Fitting a minibinder to a mixed hydrophobic and polar surface

The site considered here, on an adenylate/guanylate cyclase domain-containing protein from Burkholderiales, posed a familiar chemical problem. Oily side chains lay beside hydroxyl groups, backbone atoms and charges, so a binder had to cover the former while leaving the latter with water or another partner. All structures and outcomes below came from computational predictions of the interface, not from measurements.

Target sequence: MDKRSAVVINGKSVSIEWTRSAERALVDRSRPLVVELELYFSCLVKKFVRFHDEPAGRAAVGVGDKLMLCFRSVTSTACTMEVAERLGRQPETELDTAASKQFAPKRVRLNFRGGRWQGEFWM

Starting binder, 66 residues: GRLRVTFTDPDVPEFLRRLVYQMIDLSSDDPPEDQIDFIFPVLREIFAAMGLDLSPLDSVRLEPQQ

Computed backbone of the complex, before any changes:
Amino acid sequence: MDKRSAVVINGKSVSIEWTRSAERALVDRSRPLVVELELYFSCLVKKFVRFHDEPAGRAAVGVGDKLMLCFRSVTSTACTMEVAERLGRQPETELDTAASKQFAPKRVRLNFRGGRWQGEFWM
Amino acid sequence: GRLRVTFTDPDVPEFLRRLVYQMIDLSSDDPPEDQIDFIFPVLREIFAAMGLDLSPLDSVRLEPQQ
């Protein structure tokens, strides 16, 4: 049975689920896992999930003792479909208007497999 | 509630059409008024960050469907 919790990001409820293998990996950590959810706006909209051992200045919210979540909306200073599709990233600038602060994921799912973290989110 | 999208200029860049539809789809669970209130400011911010002319945004019409 997967683990479930909920947190508030940008005034909205975010559902988060993780597998039993992810739970075991989280329990073994000495510091909380930081999961960065990025909504990337360029010539197309992309979603990226990144994993960090520490917050490093990110605005993260706690999901229990061993997991933290942060969400960023970003755009590029240049738009190329080839680069956006190939690398999933270009030089990023955070969207920081009041309107962009209304975005939040609705659902997040995490797994740990083959020694690597995996994640996905839905808006 | 759903949004109707109209582009009053037939020569708008294809990426603008795509981006607008993706942003509408991204926010499809939100009320139409809330979608309108964040789509346009975010589009302006994106175009400004890319150094693009903002005038094509004037051709985008988003209207709630009744």
């Amino acid at each position: 049975m997967d683990k479930r919790s909920a947190v508030v990001i940008n005034g909205k409820s975010v559902s988060i689920e993780w597998t039993r293998s992810a739970e075991r990996a989280l329990v073994d950590r000495s510091r909380p896992l930081v999961v960065e959810l990025e909504l990337y706006f360029s010539c197309l909209v992309k979603k990226f999930v990144r994993f960090h051992d520490e917050p490093a200045g990110r605005a993260a919210v706690g999901v229990g003792d061993k997991l933290m979540l942060c969400f960023r909306s970003v755009t590029s200073t240049a738009c190329t479909m080839e680069v956006a599709e190939r690398l999933g990233r270009q030089p990023e600038t955070e969207l920081d208007t009041a309107a962009s602060k209304q975005f939040a994921p609705k659902r997040v799912r995490l797994n740990f497999r083959g020694g690597r973290w995996q994640g996905e989110f839905w808006m | 509630g759903r949004l109707r999208v109209t582009f009053t200029d037939p020569d708008v860049p294809e990426f603008l059409r795509r981006l607008v539809y993706q942003m509408i789809d991204l926010s499809s669970d939100d009320p139409p008024e809330d979608q309108i209130d964040f789509i346009f400011p975010v589009l302006r911010e994106i175009f400004a960050a890319m150094g693009l002319d903002l005038s094509p945004l004037d051709s985008v019409r988003l209207e709630p469907q009744q």

In the starting model, the binder's first helix lay along target residues L39, F41, C43, L44 and V45. Its second helix faced the target's C79, L95, T97, A99 and F103, and the loop between the helices reached target K106. Each step was made from the best design so far and compared with it.

The first step combined L26R and F38M, and the variant seemed, by prediction, to bind less strongly than the starting design. In the binder's first helix, L26 had rested against target L39, F41 and M123, while F38 in the second helix had covered target A99 and F103. The variant could not be placed on the target with confidence. A charge among oily groups may have been costly, but so may the loss of the aromatic ring. Neither replacement was kept.

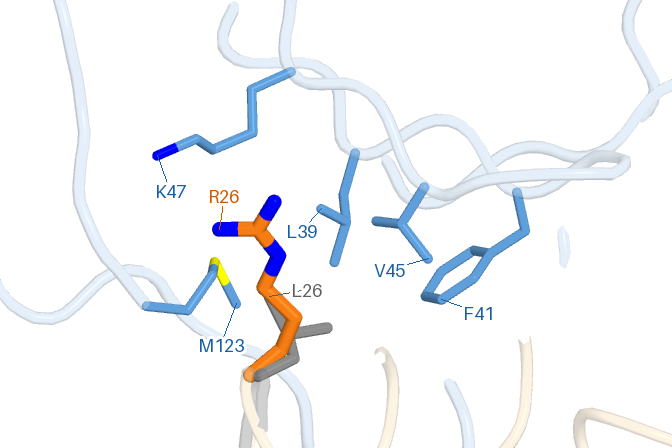
L26R laid onto the earlier design's pose near target L39, F41 and M123, with the old side chain gray, the new one orange and target residues blue. Throughout, dashed lines are the polar contacts of just the one model drawn; a bond that most other predictions lack is treated as absent in the text.

Once M23L and L26K were introduced together, the design became a weaker binder in the model. Binder M23, also in the first helix, had touched target F41, sharing that ring with L26. Again no reliable binding arrangement emerged, and the pair was dropped. Both steps had put a positive charge at position 26, which made it a suspect, although neither had tested it alone.

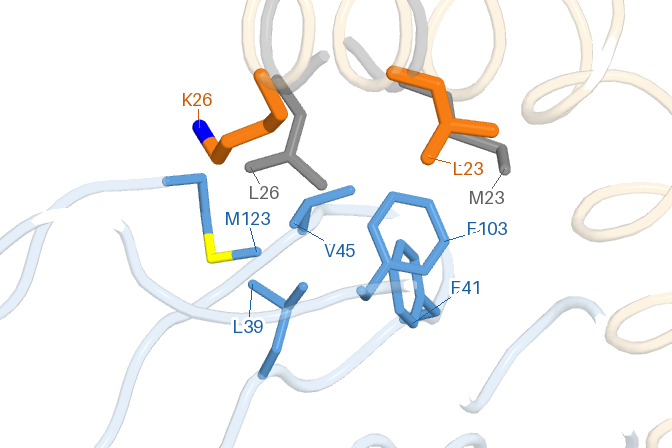
M23L and L26K with target L39, F41, V45, F103 and M123.

For D29G, the predicted binding was about unchanged. The aspartate, in the binder's loop, had leaned against target K106, whereas glycine made no lasting contact. That contact apparently contributed little in this design, and the starting sequence was retained.

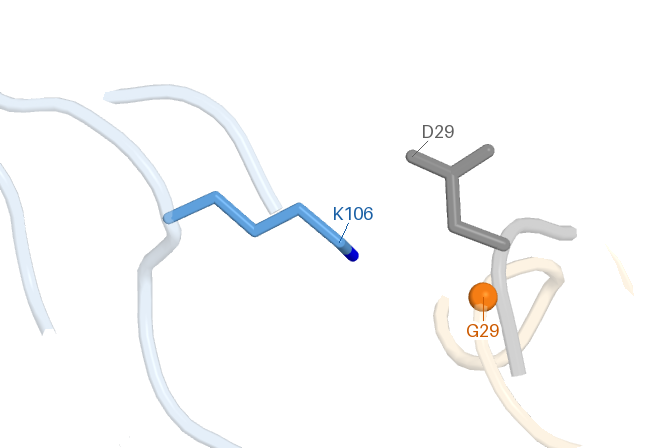
D29G with target K106.

A computed look at F38P suggested that it hurt binding. The phenylalanine had lain over target A99 and F103, and with proline the complex had no dependable geometry. Proline both removed the ring and took away a backbone NH that a helix can use, so lost packing and a disturbed helix were both plausible causes. F38 stayed.

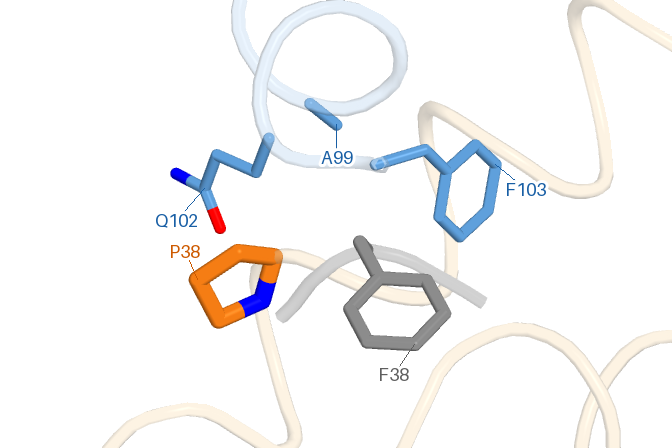
F38P laid onto the earlier design's pose near target A99, Q102 and F103.

The M50K variant appeared in the prediction to bind far more strongly than the starting design. Methionine at this position in the second helix had only touched target C79. Lysine kept that contact and added hydrogen bonds to target T75 and the backbone of S76, so its amino group seemed well matched to this oxygen-rich loop. Elsewhere, binder M23 and L26 reached target F103, and binder D30 formed a salt bridge with target K12. This became the best design so far.

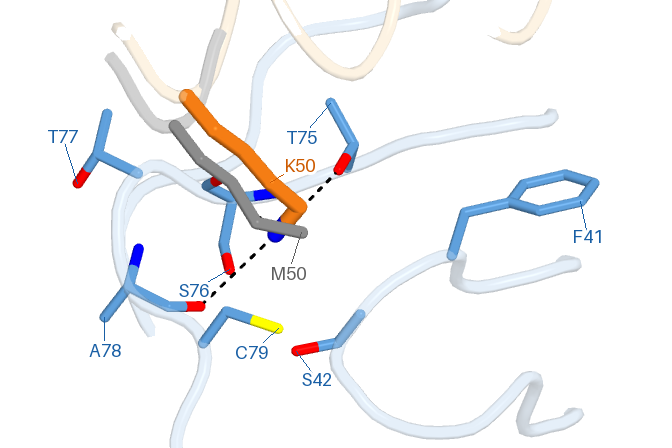
M50K with target T75, S76, T77, A78 and C79.

With Q22N and I46P both in place, the design was modelled as a far weaker binder. Binder Q22 had lain against target V45 and hydrogen-bonded to its backbone, and binder I46 had nestled against target F41 and L95. The variant's position on the target was uncertain. A shorter amide might have missed the backbone, and proline might have bent the second helix, but the effects could not be separated. Both were discarded.

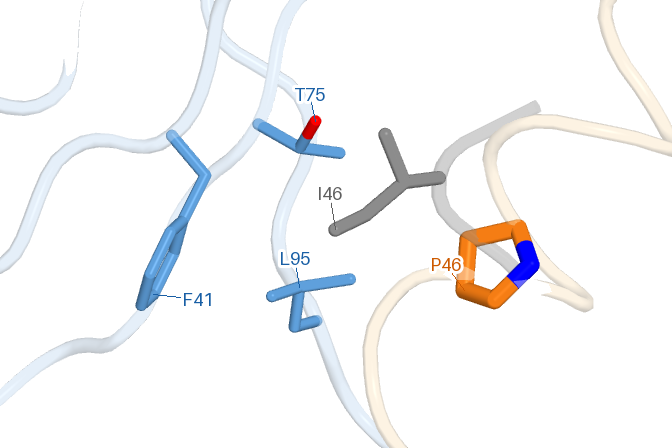
I46P with target F41, T75 and L95.

For L26I, the computed verdict was weakened binding. By now the binder's leucine reached target L39, F41, V45, F103 and M123, and isoleucine held only L39, F41 and V45. Binder M23 also lost F103, D29 lost a salt bridge to target K106, and D30 switched from K12 to K106. Moving the branch nearer the backbone seemed to cost coverage of the hydrophobic patch in this setting, and leucine was retained.

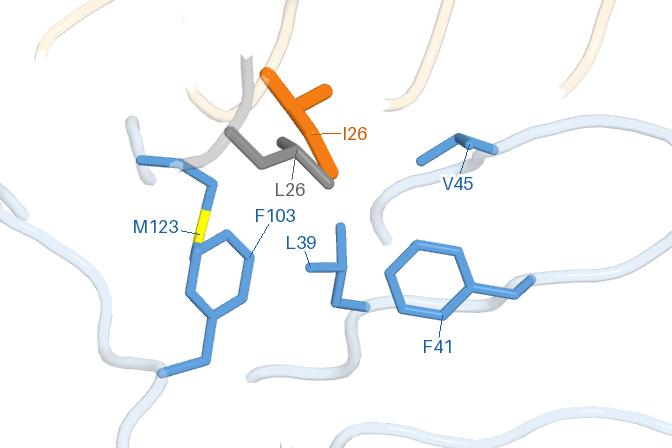
L26I with target L39, F41, V45, F103 and M123.

On a computed assessment, D30H seemed to help binding. The aspartate in the binder's loop had made a salt bridge with target K12. Histidine hydrogen-bonded to K12 instead, and also lay against target Q102 and bonded to its backbone, while binder D29 took over the salt bridge. Binder S27 gained target F103 and F15 gained C79, although L26 lost F41. The ring probably helped by offering both surface and polar atoms, and D30H was carried forward.

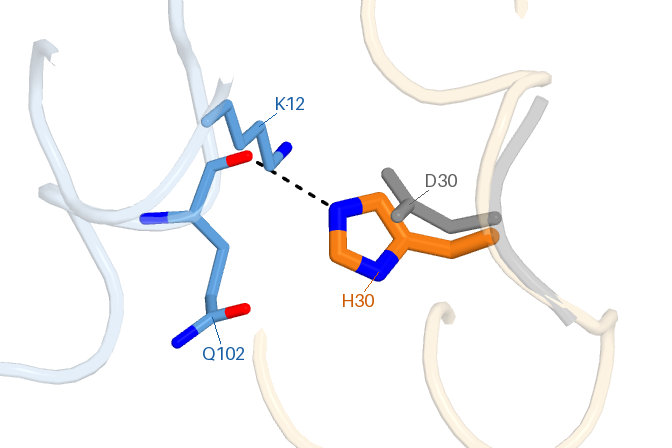
D30H with target K12 and Q102.

L26I was then made in the design carrying H30, and the variant was predicted to bind more strongly. Leucine had been touching target L39, V45, F103 and M123, and isoleucine traded V45 for F41. It was kept, even though binder E45 lost a hydrogen bond to the backbone of target D96 and K50 lost one to T75. The same replacement had thus given opposite results, each time favoring the side chain that reached both F41 and F103. The neighboring loop had presumably changed which shape fitted.

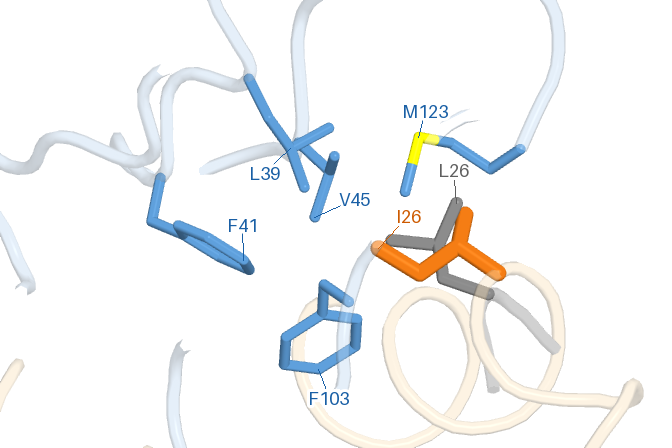
L26I with target L39, F41, F103 and M123.

Once I26L and F38M were introduced, the design became a weaker binder by prediction. Leucine again met target V45 in place of F41, and methionine kept target Q102 and F103 but gave up A99. The binder's loop also loosened, with D29 losing its salt bridge to K12 and H30 leaving Q102. Undoing the previous step could have accounted for the decline, so the cost of methionine remained unknown. Neither was adopted.

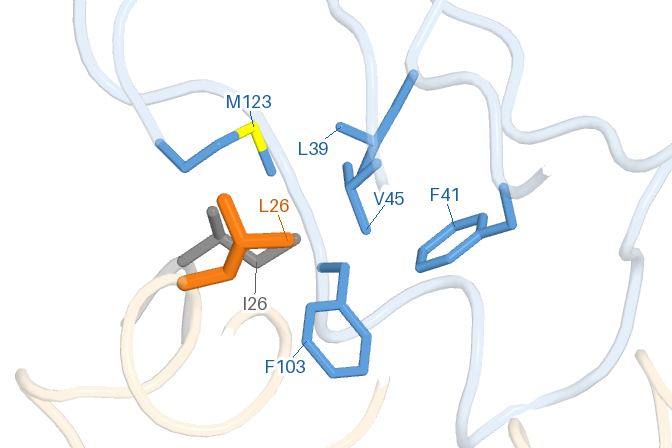
I26L with target L39, F41, V45, F103 and M123.

The modelled result for I26V was greatly weakened binding. Valine, one carbon smaller, touched target V45 and M123 but no longer L39, F41 or F103. Binder M23 lost F103 too, and both polar links from the loop to target K12 disappeared. Being hydrophobic was apparently not enough without the length to span the patch, and I26 stayed.

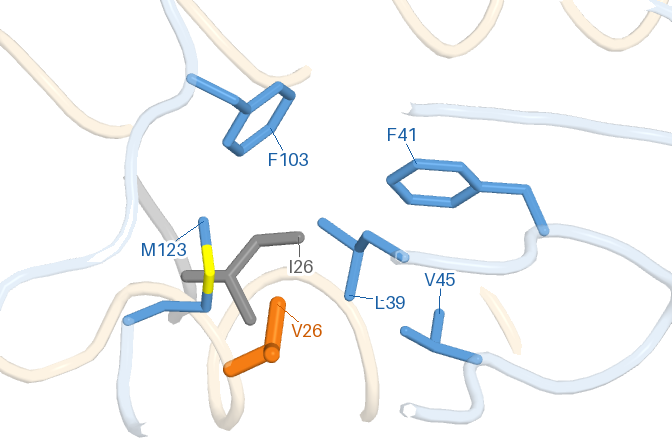
I26V with target L39, F41, V45, F103 and M123.

In the calculation, Q22I seemed to hurt binding badly. The binder's glutamine had lain along target L44 and V45 while hydrogen-bonding to the V45 backbone. Isoleucine, which has no polar side-chain atoms, merely touched V45. Binder I26 also lost L39, and S27 and V42 lost F103, suggesting that the amide had helped hold the binder in register. Glutamine was retained.

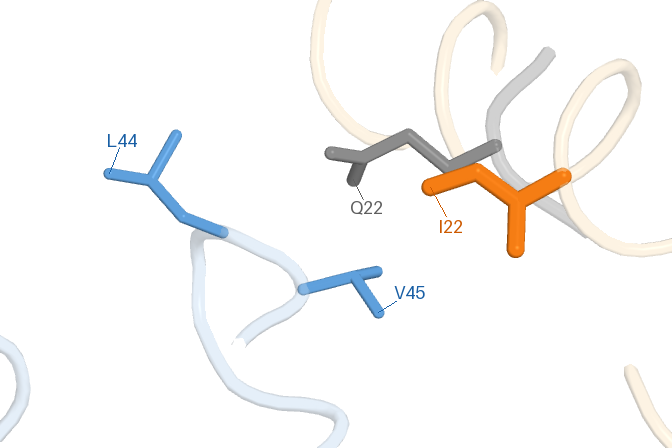
Q22I with target L44 and V45.

The variant with I26Q and K50Q was expected to bind less strongly than the best design so far. Glutamine at 26 kept target F103 and M123 and touched V45, but left L39 and F41. Binder K50 had by then been hydrogen-bonding to target S76 and the backbones of S76 and A78, whereas glutamine bonded to T75 and touched C79. Either an amide in the oily patch or the loss of the lysine's bonds could have mattered, and the pair was set aside.

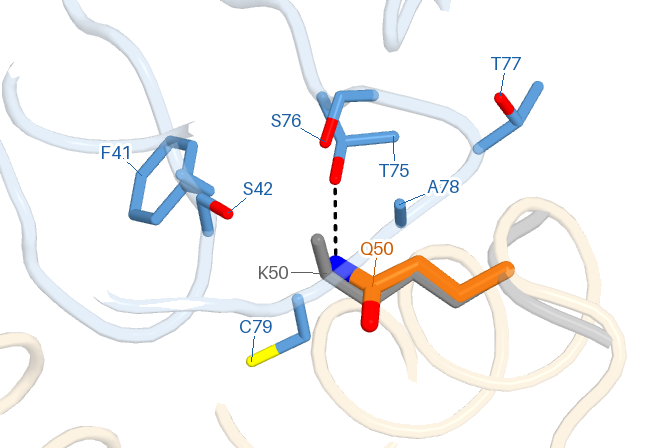
K50Q with target S42, T75, S76, T77, A78 and C79.

After Y21R and F40L were introduced, the design became a tighter binder in the model. Neither position, in the binder's first and second helices respectively, had a persistent contact with the target before or after, and binder P41 actually lost its contact with target A99. The contacts did not explain the gain, nor could it be assigned to either replacement. Both were carried forward.

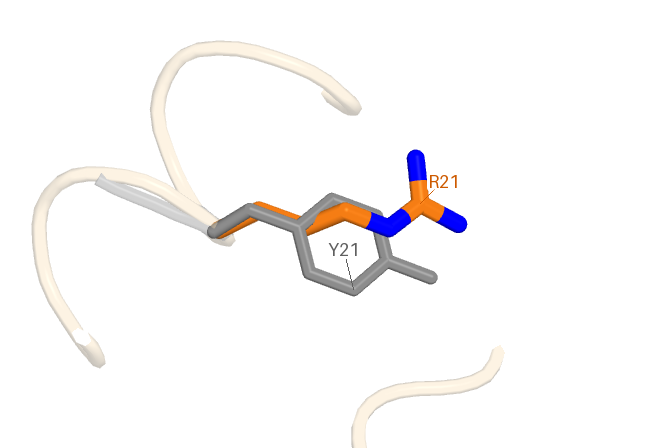
Y21R, with no target residue close enough to be drawn.

For V42T, the prediction was a large loss of binding. Valine in the binder's second helix had fitted against target A99, S100 and F103, while threonine only grazed L95, T97 and S100. The first helix shifted its contacts too, with M23 losing F103 and I26 losing F41. Since threonine is nearly the same shape as valine, the likely cause was a hydroxyl group where a methyl had been sheltered. V42 stayed.

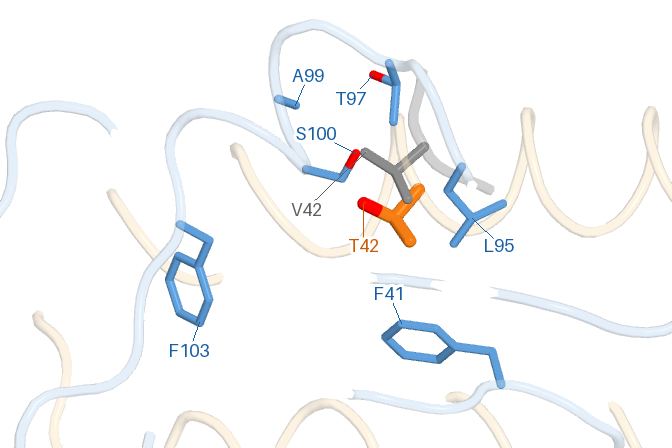
V42T with target L95, T97, A99, S100 and F103.

The computation indicated that I46M hurt binding greatly. The binder's isoleucine had sat against target F41 and L95, and methionine kept F41 but exchanged L95 for T75. Farther away, binder D29 lost its salt bridge to K12, and H30 lost its packing against K12 and Q102. The longer, unbranched chain may have seated the helix differently, and it was not kept.

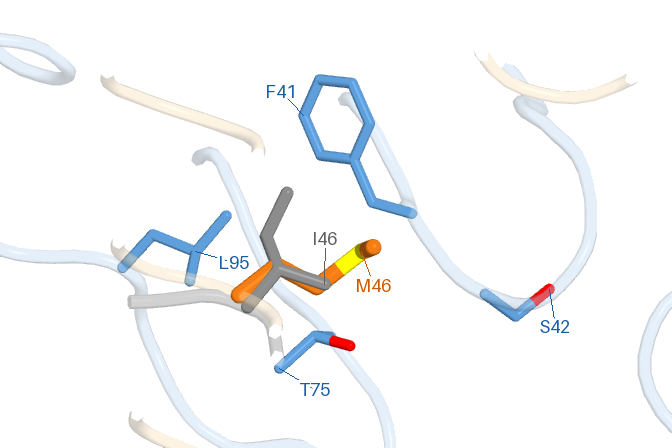
I46M with target F41, T75 and L95.

The F15M variant seemed, in the model, to bind about as strongly as the best design so far. Both side chains, projecting from the binder's first helix, touched target C43. That modest contact apparently did not need an aromatic ring, and F15 was left in place.

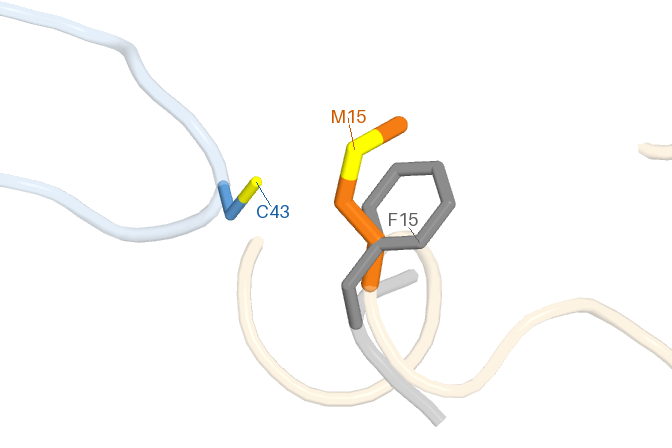
F15M with target C43.

Once A49L was introduced, the design was predicted to be neither a tighter nor a weaker binder. Alanine in the binder's second helix had touched target T93, and leucine reached T75 and L95 as well. There was evidently room for it, but the extra contact brought no clear benefit, so alanine remained.

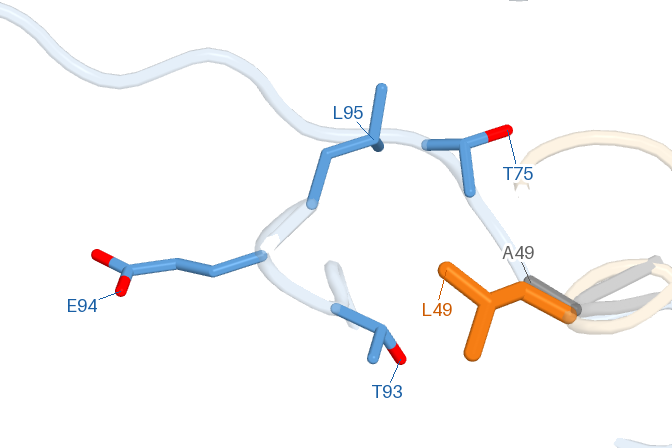
A49L with target T75, T93 and L95.

The best design overall carried Y21R, L26I, D30H, F40L and M50K. It was predicted to bind far better than the start, with an interface modelled with confidence.

Final binder: GRLRVTFTDPDVPEFLRRLVRQMIDISSDHPPEDQIDFILPVLREIFAAKGLDLSPLDSVRLEPQQ

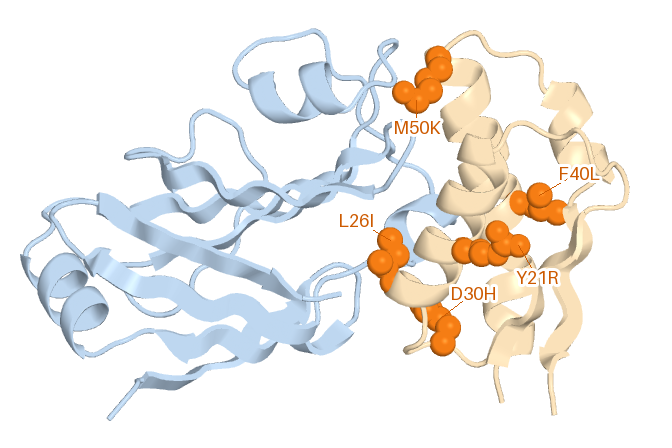
The final complex, with the target pale blue, the binder pale orange and the side chains that differ from the start as orange spheres.

The predictions favored a closely fitted hydrophobic center. Binder position 26 needed an aliphatic side chain able to reach both target F41 and F103, with isoleucine preferred once H30 was present. M23 shared those rings, F38 and V42 covered target A99 and F103, and I46 bridged target F41 and L95. Around this center, the models favored polar groups with specific partners: glutamine at 22 for the target's V45 backbone, histidine at 30 for K12 and Q102, and lysine at 50 for the loop from T75 to A78. Positions 15, 29 and 49 tolerated the replacements tried, and R21 with L40 helped as a pair for reasons that remained unclear.

The predictions argued against valine at 26, isoleucine at 22, threonine at 42, methionine at 46 and proline at 38. Charged or polar residues at 26 and proline at 46 also looked unfavorable, although they had been tried only alongside other replacements.